# Shaping a nanobody against a DUF503 protein

The surface this nanobody covers on its target, a bacterial DUF503 domain-containing protein, runs from the end of a helix through a short loop into a strand, with a second loop alongside. All structures and binding effects here are computed, and none comes from experiment.

Target: MFTGICRLDLMLHGSGSLKDKRRILKSIIEKLKNRYNVSVAEVGSNDKWQTASIGVSTVSNSRLQTDRVLDAVIRFVETDVRVEITYCHRETI

Starting nanobody: QVQLVESGGALVQPGGSLRLSCAASGFSVSLYVMRWYRQAPGKEREWVAGMSGDTGETSYEDSVKGRFTISRDDARNTVYLQMNSLKPEDTAVYYCNVRIGRTYWGQGTQVTVSS

Predicted complex (target, then binder):
């Protein structure tokens, strides 16, 4: 059993309010859940509307498959013009 | 090897126009999000504009909307920033970037708006 985790710190370039931040994050989180076998949520608390963090986890019986899922999640977020990844931490246990 | 080289920065008068170029190599600009940033003296680097690779969707910082236009030429593998109605507060070093697993920056090009 292999568990992959990653934390993505994001700058939200289209956000002008906390409402905009919530809408953008909800969109990204829902798309990740629909597309990949992952658990995903906003993590950490802050009151800034221009930044956010998301946590992602996945489990499988293959380290290679677990790493491929994390790679795909990161690339999916990297191709969204509304956000920019400023820091990425990842681990496979 | 990913490389970004900005050019086109100059001294211009308020109300003037400039076009900046970001020549890319080692990847195709049509596959990634390309972004422009700027950094004025004594300030943090701030995002200006971005363009999605596959859809061409663009986004702009509020203070430049309607004055700046991001575009690209896929055949030349180059991204542009057309800057119109320039103001003294647009004075900065302008950088392009791309994230491909990690973030790559160019060296920047100086834009000075002064009467």
């Amino acid at each position: 059993m292999f568990t992959g985790i990653c934390r993505l710190d994001l700058m939200l370039h289209g956000s002008g309010s906390l409402k905009d931040k919530r809408r953008i994050l909800k969109s990204i989180i829902e798309k990740l859940k629909n597309r990949y076998n992952v658990s995903v949520a906003e993590v950490g608390s802050n009151d800034k509307w221009q930044t956010a963090s998301i946590g992602v986890s996945t489990v499988s019986n293959s380290r290679l498959q677990t790493d491929r899922v994390l790679d795909a999640v990161i690339r999916f977020v990297e191709t969204d013009v509304r956000v920019e990844i400023t820091y990425c931490h990842r681990e496979t246990i | 090897q990913v490389q970004l080289v900005e050019s086109g920065g100059a001294l211009v008068q308020p109300g003037g126009s400039l076009r900046l170029s970001c020549a890319a190599s080692g990847f195709s600009v049509s596959l990634y999000v390309m972004r422009w940033y700027r950094q004025a003296p004594g300030k943090e680097r701030e995002w200006v504009a971005g363009m999605s690779g596959d859809t061409g969707e663009t986004s702009y910082e509020d203070s430049v909307k309607g004055r700046f236009t991001i575009s690209r030429d896929d055949a030349r593998n180059t991204v542009y920033l057309q800057m119109n109605s320039l103001k003294p507060e647009d004075t900065a070093v302008y950088y392009c970037n791309v994230r491909i697993g990690r973030t790559y920056w160019g060296q920047g090009t100086q834009v000075t708006v002064s009467s």

Numbering is sequential along each chain, with no antibody scheme. The target's helix carries R75, E78 and T79, the short loop V81 and V83, the strand E84 and I85, and the second loop H13. Every mutation is in the nanobody and is made on the working design, the best sequence so far.

## The rim of the helix and loop

Round 1 makes L31V in CDR1, where the leucine grazes target R75. The predicted result for binding is parity with the working design, which stays unchanged. The valine brushes target T79 instead, and such light contact probably matters little with either side chain.

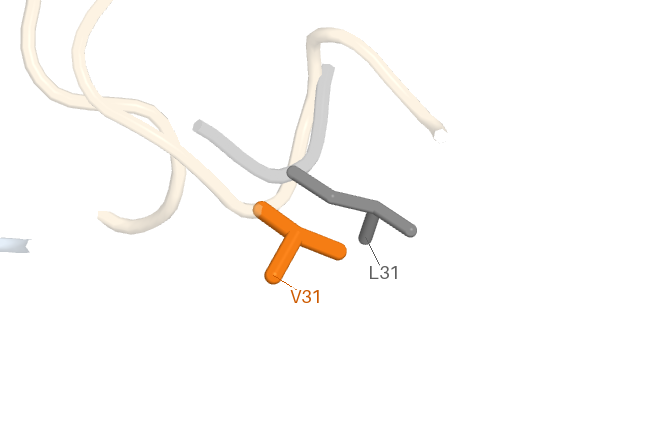
L31V, with no target residue near enough to draw; close-ups show old side chains in gray, new ones in orange and target residues in blue. Each close-up shows one of several predicted models, with close polar atoms joined by dashes; a bond that most other predictions lack is treated as absent in the text.

Round 2 makes M51T in CDR2, at a methionine that only skims target V81. Predicted binding stays put, and the mutation is not kept. Threonine skims V81 too, while nanobody E57 stops packing against it, apparently at little cost.

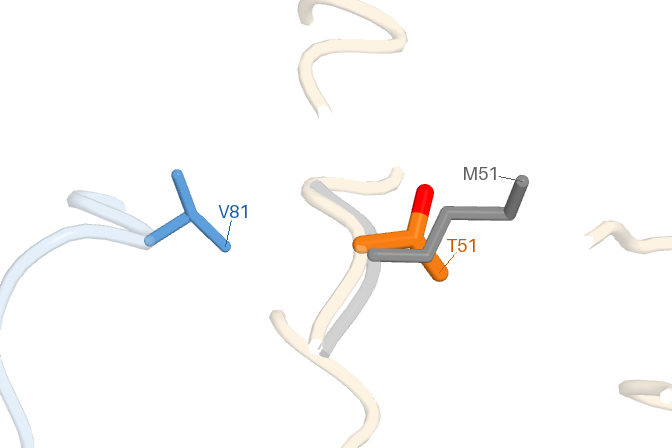
M51T beside target V81.

Round 3 combines G53A and E57K in CDR2. The glycine has no steady contact, and the glutamate rests against target V81. The computed verdict is a loss, so both are dropped. A53 grazes target T79, K57 barely reaches V81, and nanobody R35 gains contact with target H13. Either the charge reversal or the loss of glycine's flexibility could be responsible.

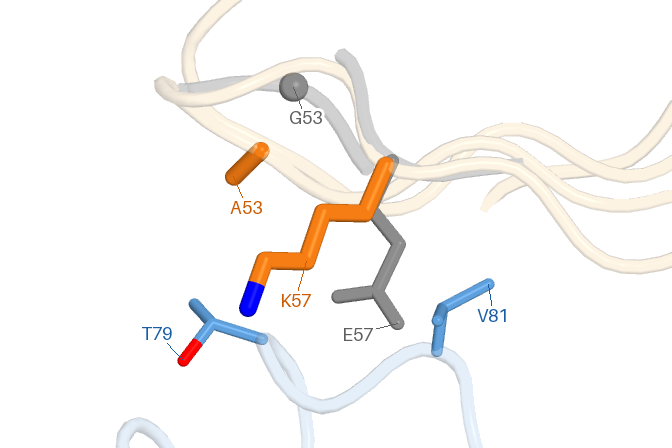
G53A and E57K with target T79 and V81.

## The charges on the strand and helix

Round 4 pairs R35T in CDR1 with G101H in CDR3. R35 hydrogen-bonds to the backbone of target V83 and lies against target E84 in a salt bridge, while the backbone of G101 hydrogen-bonds to target E78. The variant is predicted to lose much of its affinity and is discarded. It has no reliable placement on the target. Threonine is too short and lacks the charge to replace arginine, though histidine may also disturb CDR3.

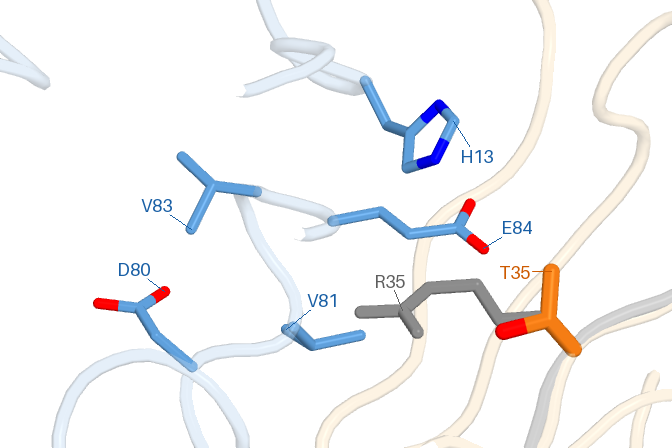
R35T, overlaid on the earlier design's pose, with target H13, V81, V83 and E84.

Round 5 makes R35F and R99Y. R35 holds target V83 and E84, and R99 in CDR3 packs against target E78 and I85, forming a salt bridge with E78. By prediction, this variant should bind far less tightly, and it is set aside. No convincing complex emerges. Aromatic rings supply bulk without positive charge, so both glutamates probably lose a partner.

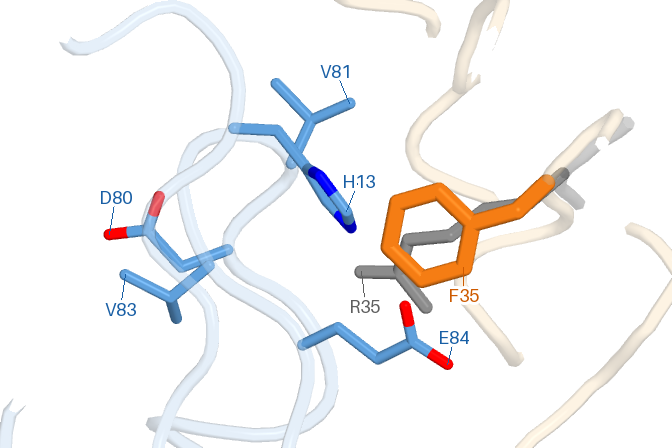
R35F with target H13, V81, V83 and E84.

## Around target V81

Round 6 makes E57D, shortening the side chain that rests on target V81. Modelled engagement is comparable to that of the working design, which is retained. Aspartate keeps the charge but barely reaches V81, again suggesting that this packing is dispensable in the starting design.

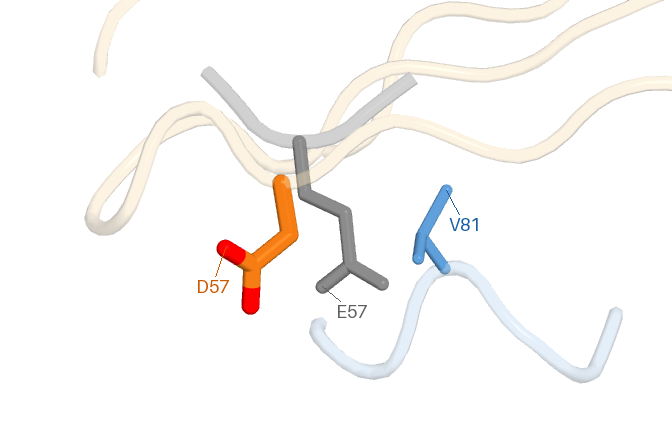
E57D beside target V81.

Round 7 makes G50N and D54E in CDR2. G50 brushes target V81, and D54 has no lasting contact. The predicted result is a gain in binding, and both mutations enter the working design. N50 packs against V81 and hydrogen-bonds to its backbone, while E54 stays clear of the target. A small amide suits a loop offering both a hydrophobic side chain and an accessible backbone, so N50 is the likelier contributor, although it is not tested alone.

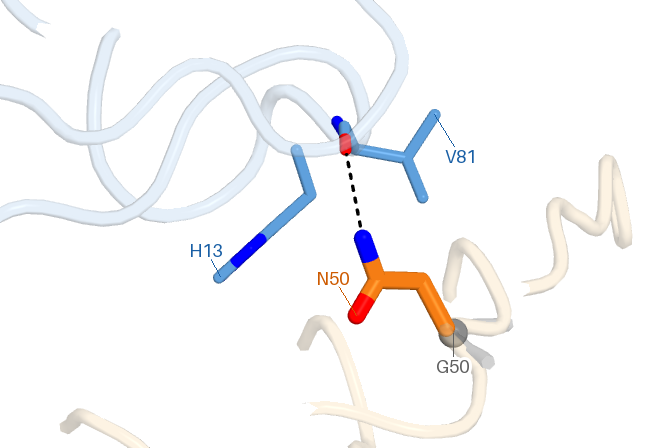
G50N with target H13 and V81.

Round 8 makes V33I in CDR1, where valine nestles against target T79 and V81. Predicted binding goes down steeply, and the valine stays. The variant finds no dependable pose. Isoleucine is only one carbon larger, which suggests a close fit with no room to spare.

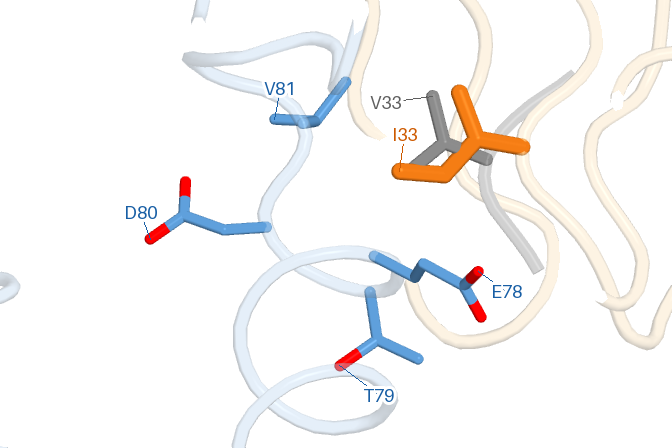
V33I with target E78, T79, D80 and V81.

Round 9 combines R35S and N50Y, replacing the arginine that holds target V83 and E84 and the asparagine bonded to target V81. The computed verdict is a heavy loss, and neither is kept. The complex cannot be placed with confidence. Serine cannot form the salt bridge and tyrosine may crowd the loop, but their effects cannot be separated.

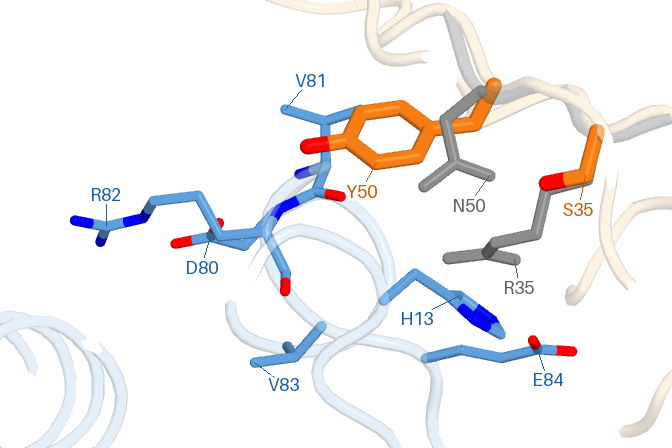
R35S and N50Y, overlaid on the earlier design's pose, with target H13, V81, V83 and E84.

Round 10 makes L31I and S52Y. L31 now grazes target T79, and S52 in CDR2 packs against target V81. The variant is expected to lose a great deal of affinity and is dropped. Its position on the target is unresolved. Since position 31 tolerates valine, suspicion falls mainly on fitting a large ring into a serine's space.

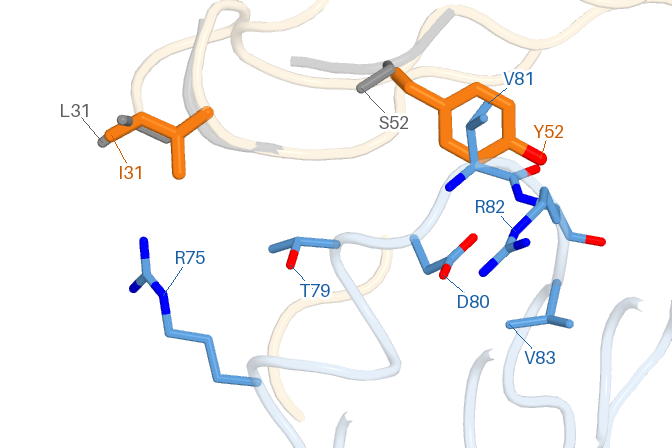
L31I and S52Y, overlaid on the earlier design's pose, with target R75, T79 and V81.

## CDR3 and the target glutamates

Round 11 pairs S52F with R99T. The serine lies against target V81, and the arginine pairs with target E78 while leaning on I85. According to the prediction, the variant should bind far less tightly, so the working design stands. No credible pose appears. Crowding at the loop and removal of the salt bridge are both plausible causes.

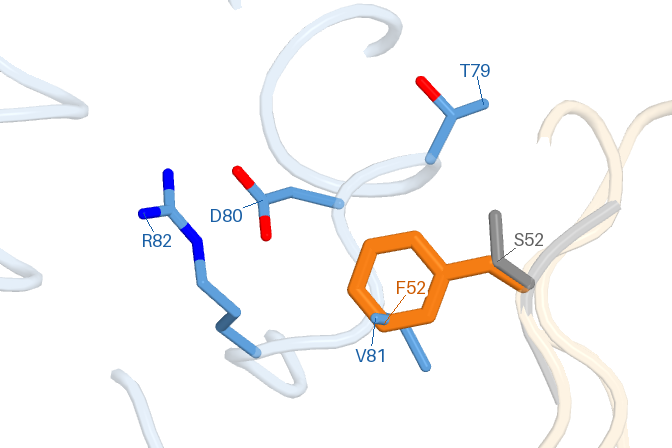
S52F, overlaid on the earlier design's pose, with target T79, D80, V81 and R82.

Round 12 makes two charge-preserving mutations, E57D at the contact with target V81 and R99K at the contact with target E78 and I85. Modelled engagement is sharply reduced, and both are discarded. The variant has no well-defined binding position. E57D is neutral in round 6, which points toward the lysine, although the background has since changed.

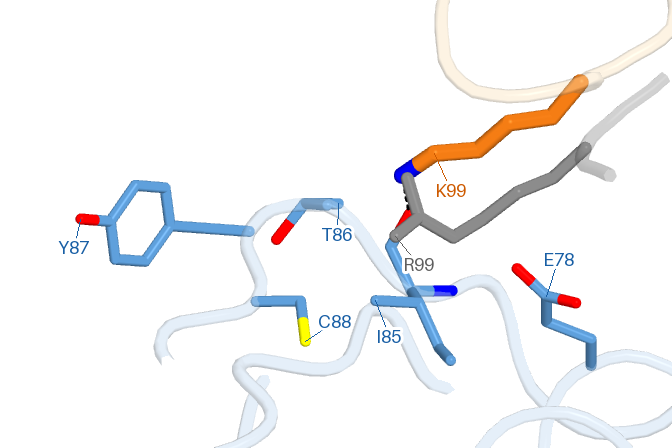
R99K with target E78, I85 and C88.

Round 13 makes L31V together with I100V in CDR3. The old side chains lightly touch target T79 and E78, respectively. The predicted result is a gain in binding, and the pair is carried forward. V31 grazes target R75 and T79, and V100 still skims E78. Elsewhere, nanobody Y32 gains packing on T79 and nanobody N97 recovers a hydrogen bond to target E84. Smaller rim residues may let their neighbors settle closer, but L31V alone is neutral in round 1 and I100V is never isolated, so the credit is uncertain.

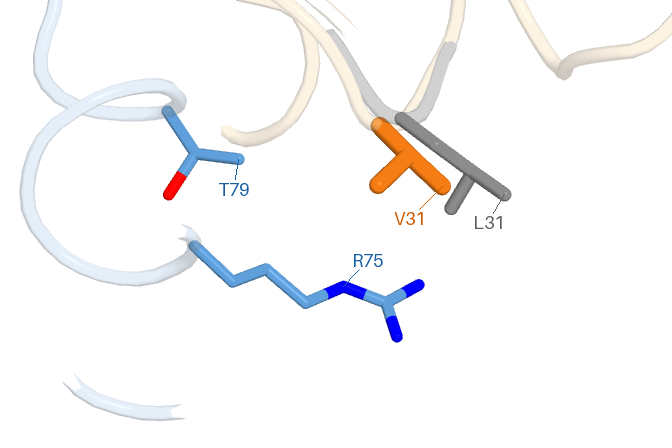
L31V with target R75 and T79.

Round 14 makes N97K in CDR3, at the asparagine hydrogen-bonded to target E84. Predicted binding goes up, and K97 joins the working design. The lysine packs against E84 and forms a salt bridge, giving it a second positive partner beside nanobody R35. This apparently outweighs the accompanying loss of the hydrogen bond from nanobody N50 to the backbone of target V81.

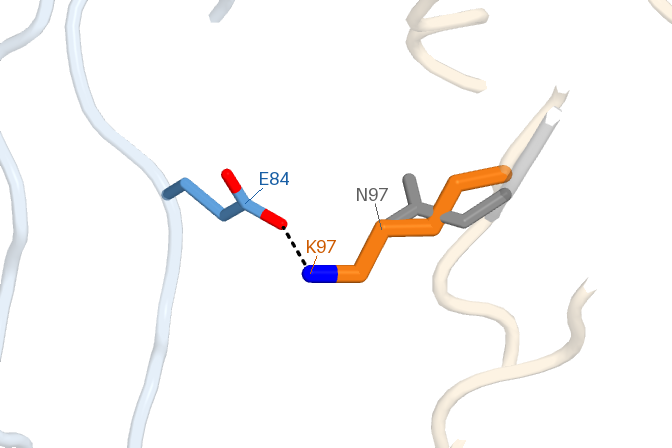
N97K beside target E84.

Round 15 makes R99K alone, at the arginine lying against target E78 and I85. The computed verdict is a large loss, and arginine is retained. The variant yields no trustworthy pose. Positive charge alone seems insufficient here: arginine's longer reach and flat guanidinium group probably let it pair with E78 and cover I85 at once.

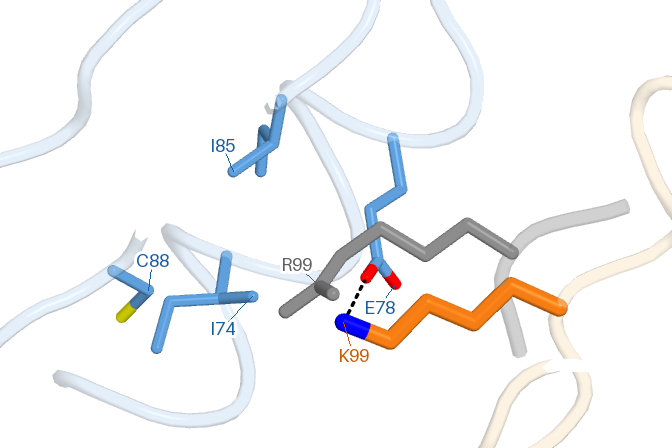
R99K with target I74, E78, I85 and C88.

## Along the loop from T79 to E84

Round 16 combines V33R and R35H, altering the packing on target T79 and V81 and the bonds to target V83 and E84. The variant is predicted to lose much of its affinity and is not adopted. No reliable complex is found. Arginine probably overfills a space that seems too tight even for isoleucine, and the shorter, mostly neutral histidine is an unlikely substitute for R35.

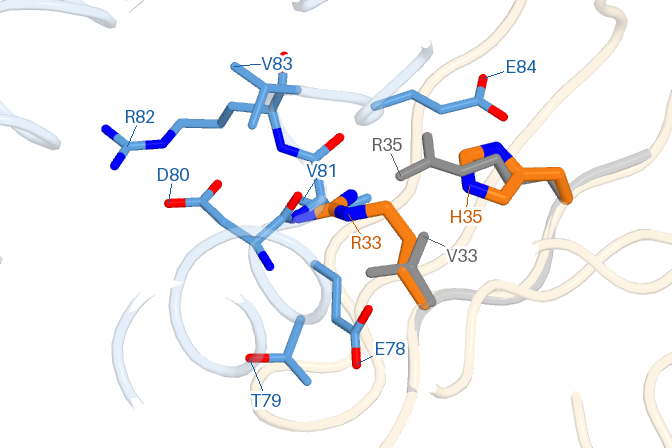
V33R and R35H, overlaid on the earlier design's pose, with target T79, V81, V83 and E84.

Round 17 makes E57R and G101H, at the glutamate resting on target V81 and the glycine whose backbone bonds to target E78. This variant should, by computation, bind far less tightly, and it is dropped. Its placement is uncertain. Each mutation echoes an earlier loss, with a positive residue at 57 in round 3 and histidine at 101 in round 4, but neither is tested alone.

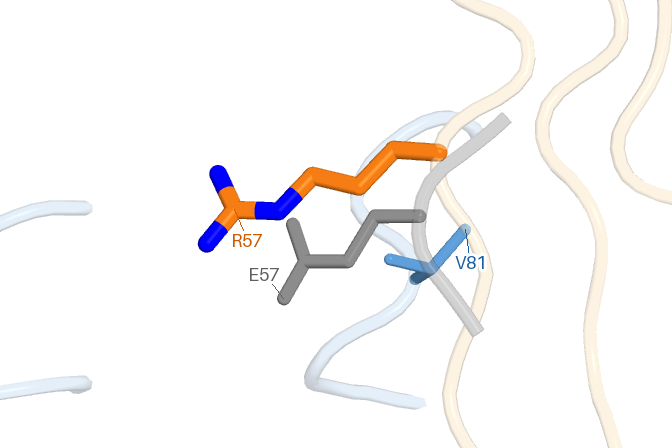
E57R beside target V81.

## The interface as a whole

The best design, from round 14, carries L31V, G50N, D54E, N97K and I100V. It is predicted to bind far better than the starting nanobody, with moderate confidence in the modelled interface.

Final nanobody: QVQLVESGGALVQPGGSLRLSCAASGFSVSVYVMRWYRQAPGKEREWVANMSGETGETSYEDSVKGRFTISRDDARNTVYLQMNSLKPEDTAVYYCKVRVGRTYWGQGTQVTVSS

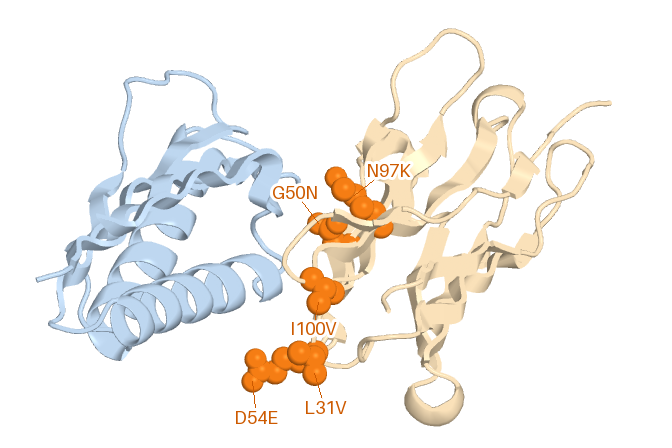
The final complex, with the target in pale blue, the nanobody in pale orange and side chains that differ from the start as orange spheres.

The predictions favor positive partners for both target glutamates. Target E78 is best served by arginine at nanobody position 99, where even lysine is poorly tolerated, and it also bonds to the backbone of nanobody G101. Target E84 is met by nanobody K97 and R35. Every variant replacing R35 fares badly, though each carries a second mutation.

Between these charges, the predictions favor compact side chains around target T79 and V81: valine at nanobody position 33, asparagine at 50 and serine at 52. Nanobody Y32 covers target E78 and T79, while framework residues Y37 and W47 meet target H13, with Y37 also bonding to E84. None of these three aromatic residues is varied. At the rim, valines at 31 and 100 are favored as a pair.

The clearest changes to avoid are enlarging V33 and replacing R99. On the weaker evidence of paired mutations, the predictions also disfavor removing R35, placing aromatic rings at 50 or 52, putting a positive charge at 57 and introducing histidine at 101.